The target is a DUF1353 domain-containing protein from Lentisphaerota.

Target sequence: MKIDVHKEDDRGNVYTLLEPLEYMGLTIPAGFESDGASVPRFFWQLVFPPGDSKALHAAFVHDYIYRTHPAGWTRADADKAFRELLIAGGIPARRANLAYYGVRWFGGGSWKEGKK

Starting nanobody, numbered sequentially along the chain: QVQLQESGGGLVQAGGSLRLSCAASGRTSSIIVVGWFRQAPGKEREFVATIRWSDGSTYYTDSVKGRFTISRDNAKNTVYLQMNSLKPDDTAVYYCAALTLEFLSSSDYDYAAYWGQGTQVTVSS

Here is the predicted structure of the unmutated complex.
């Protein structure tokens, strides 16, 4: 996965996908931006900071699904995929499980703000 | 295992205040966070506020910021939600929830969520 990193004023790092990312029939386009965080800042000390290289694949997929509501994907599906992709990226399973609870409990607002 | 008991709900006029309590018992040392959620009739349960057990850090949904305050009393294992400037839209059943660390064996653990039974808050116009 090839990405570009740049800082925006008070937002911190922004990660931009340099080539399309394929996942389970989804194509995340090049140019898609993520702040590398899928859980609230409140939860970062419990799991991992935004932009952790092991978590970026999971973050791009999760953010894409949350923002675009692709056909056949529920919020629950996205949150389960997030956990699995964190583990596949090398995040210890216990931290991935905690991150999963983070998005399950607190992600509803971000989901509602996304395209339906 | 953890048991949660909510109290403090009731009927209040718009602009008024209520304080909800969530008393935790059982293996309270396993608690990582406690949160308040609410569910209005015909709607999905939604997050309101949470407090981290280790350091007292708090996080709120946007619609309650500046009006609601979550706090805890470590000596009593009790979490409070102070609700000020109440609006009719705050009418809901309020639930307390705890996320805990559960050991499955000496080398394995997982996380579990425990929920209270809920307390009704009704805000009249």
């Amino acid at each position: 996965m090839k990405i570009d990193v740049h800082k925006e004023d008070d937002r911190g790092n922004v990660y931009t996908l340099l080539e399309p990312l394929e996942y389970m029939g989804l194509t995340i386009p090049a140019g898609f931006e993520s702040d590398g965080a899928s859980v609230p800042r409140f939860f970062w000390q419990l799991v991992f900071p935004p932009g952790d290289s092991k978590a970026l694949h999971a973050a791009f997929v999760h953010d894409y699904i949350y923002r675009t509501h692709p056909a056949g994907w529920t919020r629950a599906d996205a949150d389960k995929a997030f956990r699995e992709l964190l583990i596949a990226g090398g995040i210890p399973a216990r931290r991935a499980n905690l991150a999963y609870y983070g998005v399950r409990w607190f992600g509803g607002g971000s989901w509602k703000e996304g395209k339906k | 295992q953890v048991q949660l008991q909510e109290s403090g709900g009731g009927l209040v006029q718009a602009g008024g205040s209520l304080r909800l309590s969530c008393a935790a018992s059982g293996r309270t040392s396993s608690i990582i966070v406690v949160g308040w959620f609410r569910q209005a009739p015909g709607k999905e349960r939604e997050f309101v506020a949470t407090i981290r057990w280790s350091d007292g850090s708090t996080y709120y949904t946007d619609s309650v910021k500046g009006r609601f305050t979550i706090s805890r009393d470590n000596a009593k294992n009790t979490v409070y939600l102070q609700m000020n400037s109440l609006k009719p839209d705050d009418t809901a059943v309020y639930y307390c929830a705890a996320l805990t660390l559960e050991f499955l064996s000496s080398s394995d653990y997982d996380y579990a969520a425990y929920w209270g039974q809920g307390t009704q808050v009704t805000v009249s116009s």

All structures and effects on binding described here are computational predictions, not measurements.

The first mutant combines I51V, L99N and S107A. The binder's L99, in CDR3, rests against the target's F43, Y101 and W105, while I51 grazes target F42 and S107 has no lasting partner. The combination ranks far worse, and no reliable pose emerges. Putting a polar amide among aromatic rings is a plausible cause, though the replacements are not tested separately.

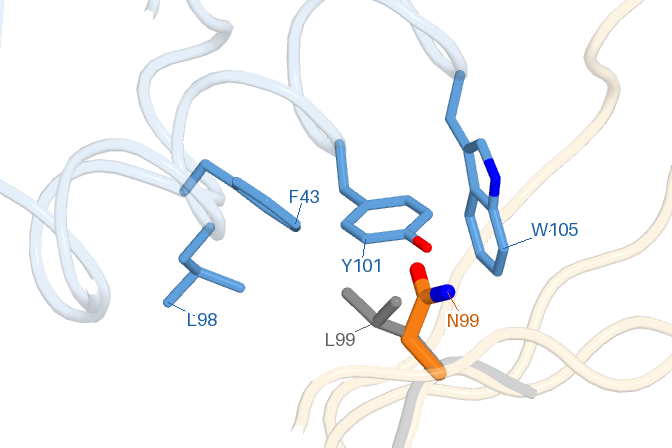
L99N laid onto the earlier design's pose near F43, L98, Y101 and W105, with the old side chain gray, the new one orange and target residues blue. The close-ups each come from a single predicted structure, whose polar contacts are dashed; only those that persist from model to model count as bonds in the text.

Next come I51W in CDR2 and D108E in CDR3, where the aspartate forms a salt bridge with the target's R94. The pair is predicted to be neutral and is not kept. Neither new side chain holds a contact, and binder V33 loses target F42. The salt bridge therefore seems dispensable here.

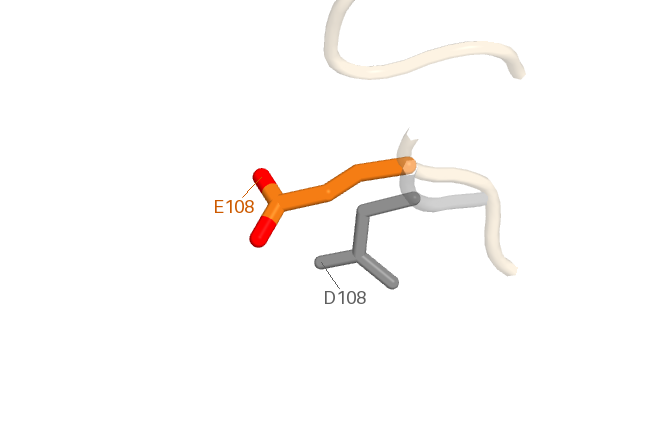
D108E, with the old binder laid onto the new pose and no target residue close enough to draw.

T50L and A112I alter a CDR2 threonine lying against target F42 and F106, and a CDR3 alanine that brushes target Y101. This mutant underperforms in silico and cannot be placed with confidence. Both side chains grow, so crowding is possible, but there are no dependable contacts to check.

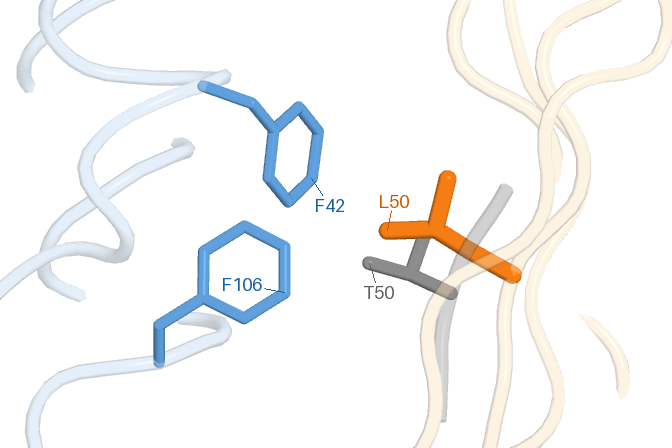
T50L beside the target's F42 and F106.

V33L lengthens a CDR1 residue that touches target F42, while L101I and S107W change CDR3 positions with no stable contact. Predicted affinity is higher, and this becomes the working design. L33 reaches the target's F43 and W105 as well as F42, whereas I101 and W107 remain unengaged. Better filling of the aromatic patch is the likeliest explanation, although leucine's effect is not isolated.

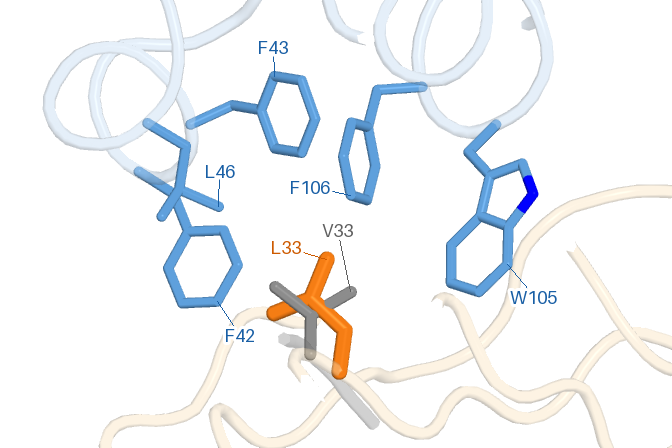
V33L among the target's F42, F43, L46, W105 and F106.

G35A adds a methyl group to a CDR1 glycine at the edge of target W105, and W107S restores a serine in place of the unengaged tryptophan. The pair is predicted to be beneficial and is carried forward. Binder A35, A113 and W115 now all meet W105, which may outweigh binder Y59 leaving target F106 and binder D62 approaching the like-charged target E113.

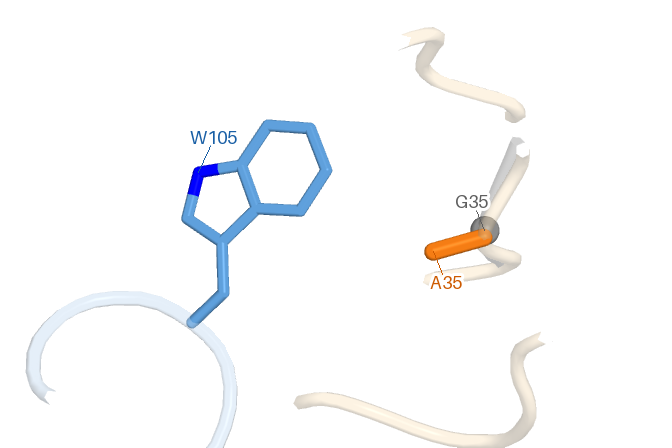
G35A next to the target's W105.

Y59P, L99F and D108I replace, respectively, a CDR2 tyrosine against target P40 and F42, the leucine among the target's aromatic rings, and the aspartate paired with target R94. The mutant ranks far worse than the working design and yields no trustworthy pose. With three contact sites altered at once, the cause cannot be assigned.

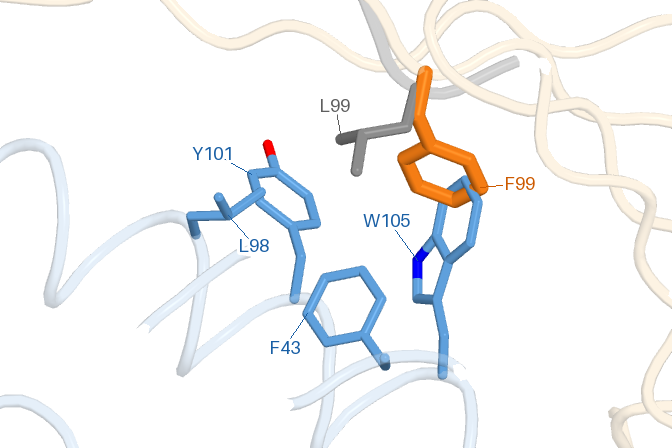
L99F laid onto the earlier design's pose near target F43, L98, Y101 and W105.

In CDR3, Y111R replaces a ring lying across target R94, L98 and Y101, and A113I enlarges a residue touching target Y101 and W105. Together they are predicted to be strongly deleterious. I113 keeps its partners, but R111 finds none. Despite some new contacts elsewhere in the loop, binder L99 loses F43 and Y101, and the salt bridge breaks. Arginine probably suits this partly hydrophobic surface poorly, especially beside the positive R94.

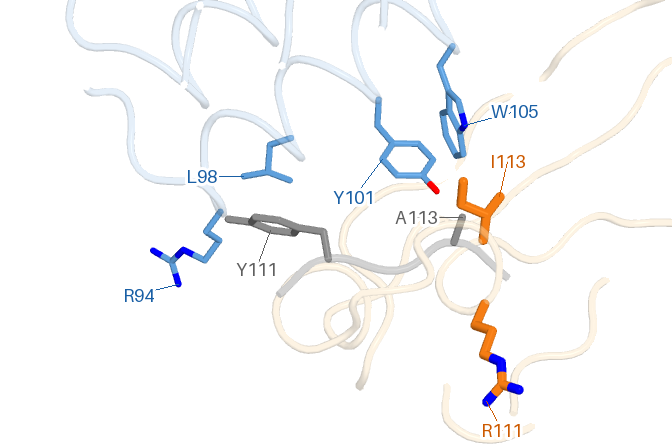
A113I and Y111R with the target's R94, L98, Y101 and W105.

The next mutant carries T58N, L99F and Y109F. Binder T58 skims target F42, L99 sits among the aromatic rings, and Y109 leans on target R94 with a backbone hydrogen bond. Predicted affinity is much lower. F99 retains the leucine's partners and adds target L98, but F109 lacks the hydrogen bond and N58 is disengaged. Binder R52 also loses its bond to the backbone of F42, and Y59 leaves that residue. A bulkier residue at 99 may nudge CDR2 out of place.

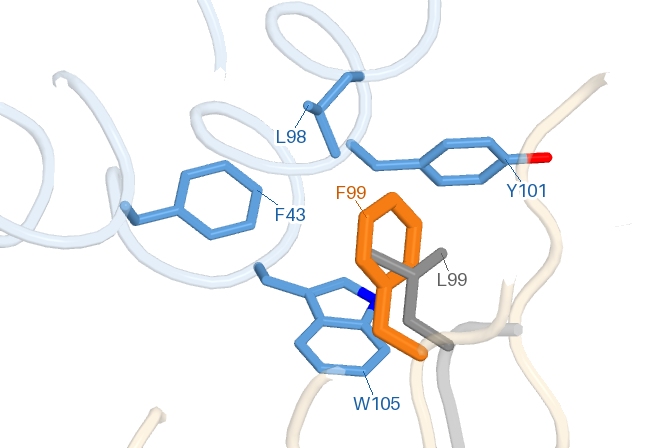
L99F among the target's F43, L98, Y101 and W105.

A35G removes the methyl against target W105, Y109F removes the hydroxyl from the ring at target R94, and A113D puts a carboxylate beside target Y101 and W105. This mutant outperforms the working design in silico and replaces it. G35 only grazes W105, and binder W115 leaves it, but D113 hydrogen-bonds to it while keeping the alanine's contacts. F109 preserves both interactions with R94. Binder Y111 gains a backbone hydrogen bond to target N97, L33 and Y59 regain F42 and F106 respectively, and D62 moves clear of E113. The aspartate may help by accepting a bond from the indole NH, though credit belongs to the set.

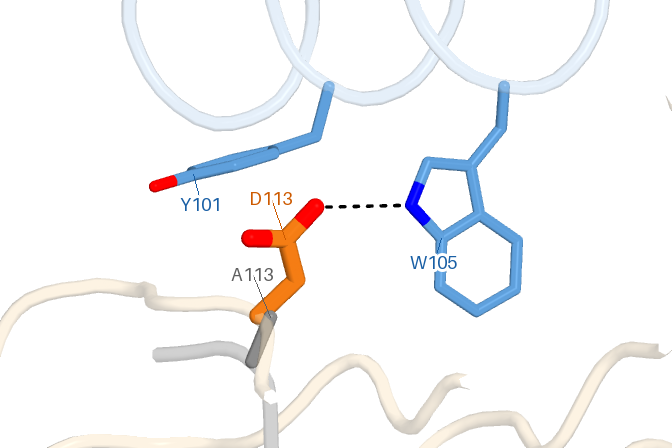
A113D beside the target's Y101 and W105.

L33R and Y111F change the leucine nestled among target F42, F43, W105 and F106, and the tyrosine spanning target R94, L98 and Y101. They are expected to hurt substantially. F111 keeps its neighbors but not the backbone bond to N97. R33 retains only W105, and binder T50 and R52 both let go of F42. A charge in the aromatic patch looks like the larger problem.

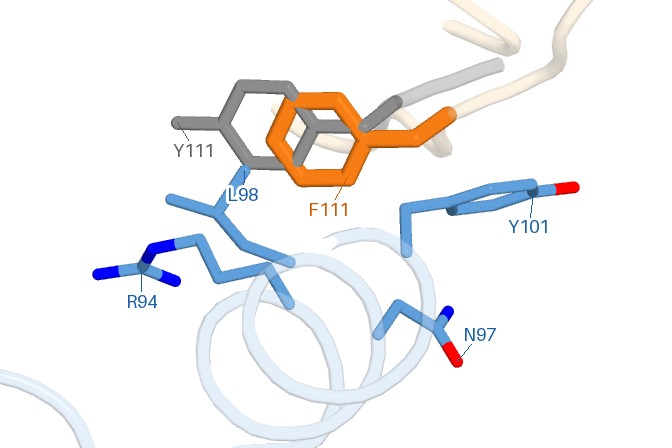
Y111F with the target's R94, N97, L98 and Y101.

R52I, F109Y and D113P follow. Binder R52 lies along target F42 and hydrogen-bonds to its backbone, F109 engages target R94, and D113 bonds to target W105. The mutant ranks far worse, with no dependable pose. Tyrosine worked at 109 in earlier designs, so suspicion falls on isoleucine and proline, whose side chains cannot form those hydrogen bonds.

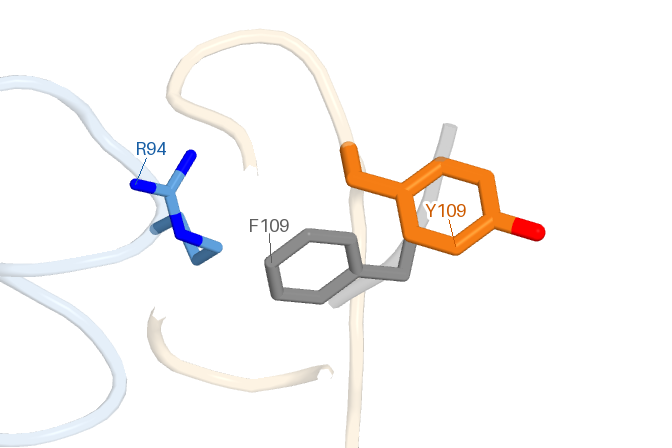
F109Y next to the target's R94.

S57I, Y59F and A112P alter a serine brushing target F42, the tyrosine covering target P40, F42 and F106, and the alanine at the fringe of target Y101. Predicted affinity drops sharply. I57 and P112 make no lasting contact, F59 and binder L33 lose F106, and binder R52 releases F42. CDR3 gains contacts that apparently do not compensate. Proline may reshape that loop, but the contacts do not identify a culprit.

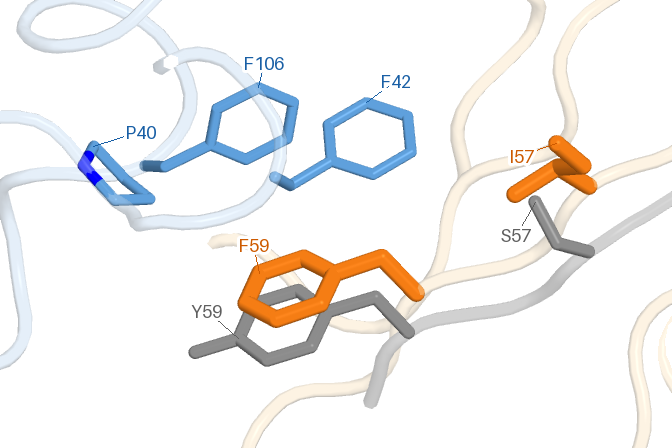
Y59F and S57I near the target's P40, F42 and F106.

G35Y, S57L and Y59W enlarge the glycine by target W105, the serine by target F42 and the tyrosine over target P40, F42 and F106. The set is predicted to be strongly deleterious, and its placement is uncertain. Steric crowding is a reasonable guess, since the better designs have only glycine or alanine at 35.

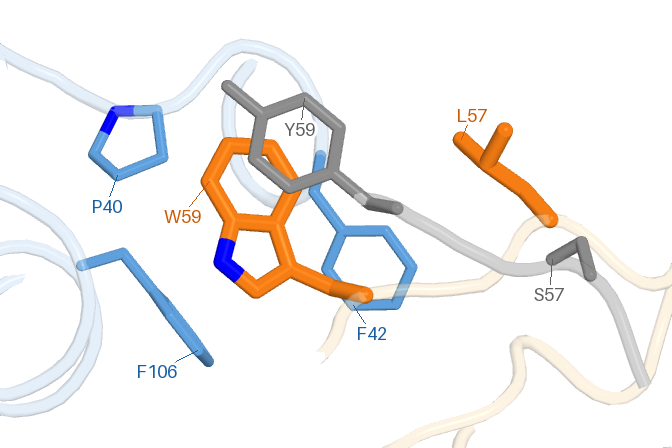
Y59W and S57L near the target's P40, F42 and F106.

Y59M and Y111I swap two binder tyrosines for aliphatic residues, one at target P40, F42 and F106, the other at target R94, N97, L98 and Y101. The mutant ranks worse. M59 keeps the same partners, but I111 loses R94 and the backbone bond to N97, and binder D110 also loses its bond to N97. A short, branched side chain may support this stretch of CDR3 less well than tyrosine.

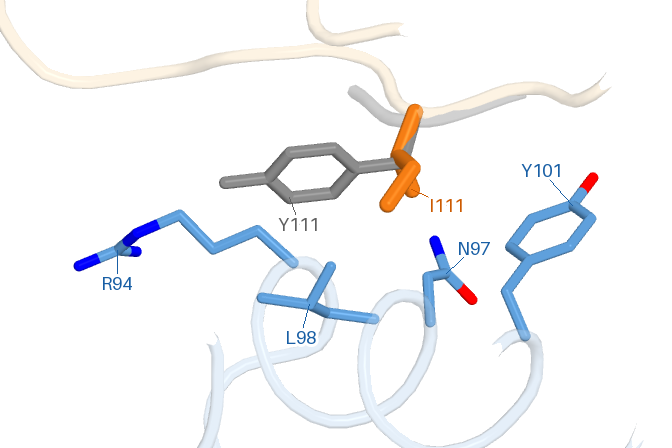
Y111I with the target's R94, N97, L98 and Y101.

R52L, Y59Q and L99G replace the arginine bonded to target F42, the tyrosine over target P40, F42 and F106, and the leucine against target F43, Y101 and W105. This mutant underperforms badly in silico, and the pose shifts. L52 moves to target L98, Q59 loses P40, and G99 merely skims Y101. Binder L33 leaves the phenylalanines as binder I32 meets target R94, N97 and L98. Removing several anchors probably lets the nanobody slide.

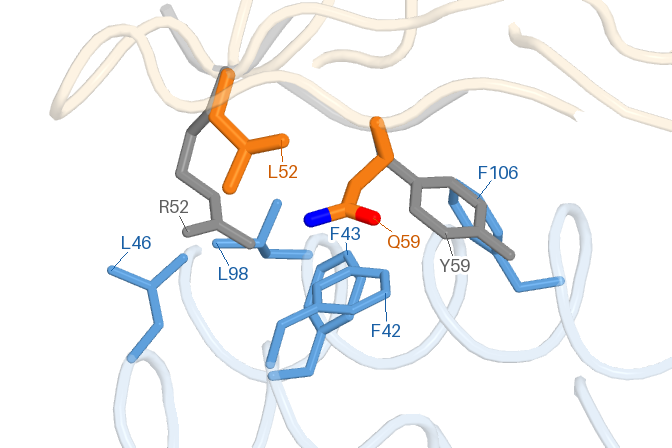
R52L and Y59Q, with the old binder laid onto the new pose, near target F42, F43, L46, L98 and F106.

The best design overall is the one produced by A35G, Y109F and A113D. It differs from the start by V33L, L101I, Y109F and A113D, ranks far better, and has a confidently predicted interface.

Final sequence: QVQLQESGGGLVQAGGSLRLSCAASGRTSSIILVGWFRQAPGKEREFVATIRWSDGSTYYTDSVKGRFTISRDNAKNTVYLQMNSLKPDDTAVYYCAALTIEFLSSSDFDYADYWGQGTQVTVSS

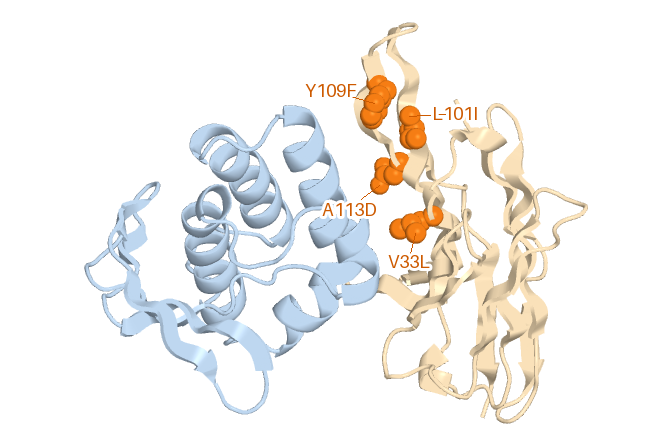
The final complex, with the target pale blue, the binder pale orange and side chains that differ from the start as orange spheres.

The predictions favor hydrophobic coverage of the target's largely helical patch of F42, F43, Y101, W105 and F106. Leucines at binder positions 33 and 99 supply it, supported by framework F37 and F47, with small residues at 35 and 50. In CDR2, they favor R52 bonding to the backbone of target F42 and Y59 covering target P40 and the nearby rings.

In CDR3, the preferred arrangement has tyrosine or phenylalanine at 109 against target R94, Y111 across target R94, L98 and Y101, D110 bonding to target N97, and D113 bonding to target W105. The salt bridge from binder D108 appears less important.

Mutants fare poorly in the predictions when they carry arginine at 33 or 111, anything tried in place of L99, R52 or Y59, a large residue at 35, or proline at 112 or 113. Each of these came with other replacements, so they are patterns to avoid rather than isolated effects.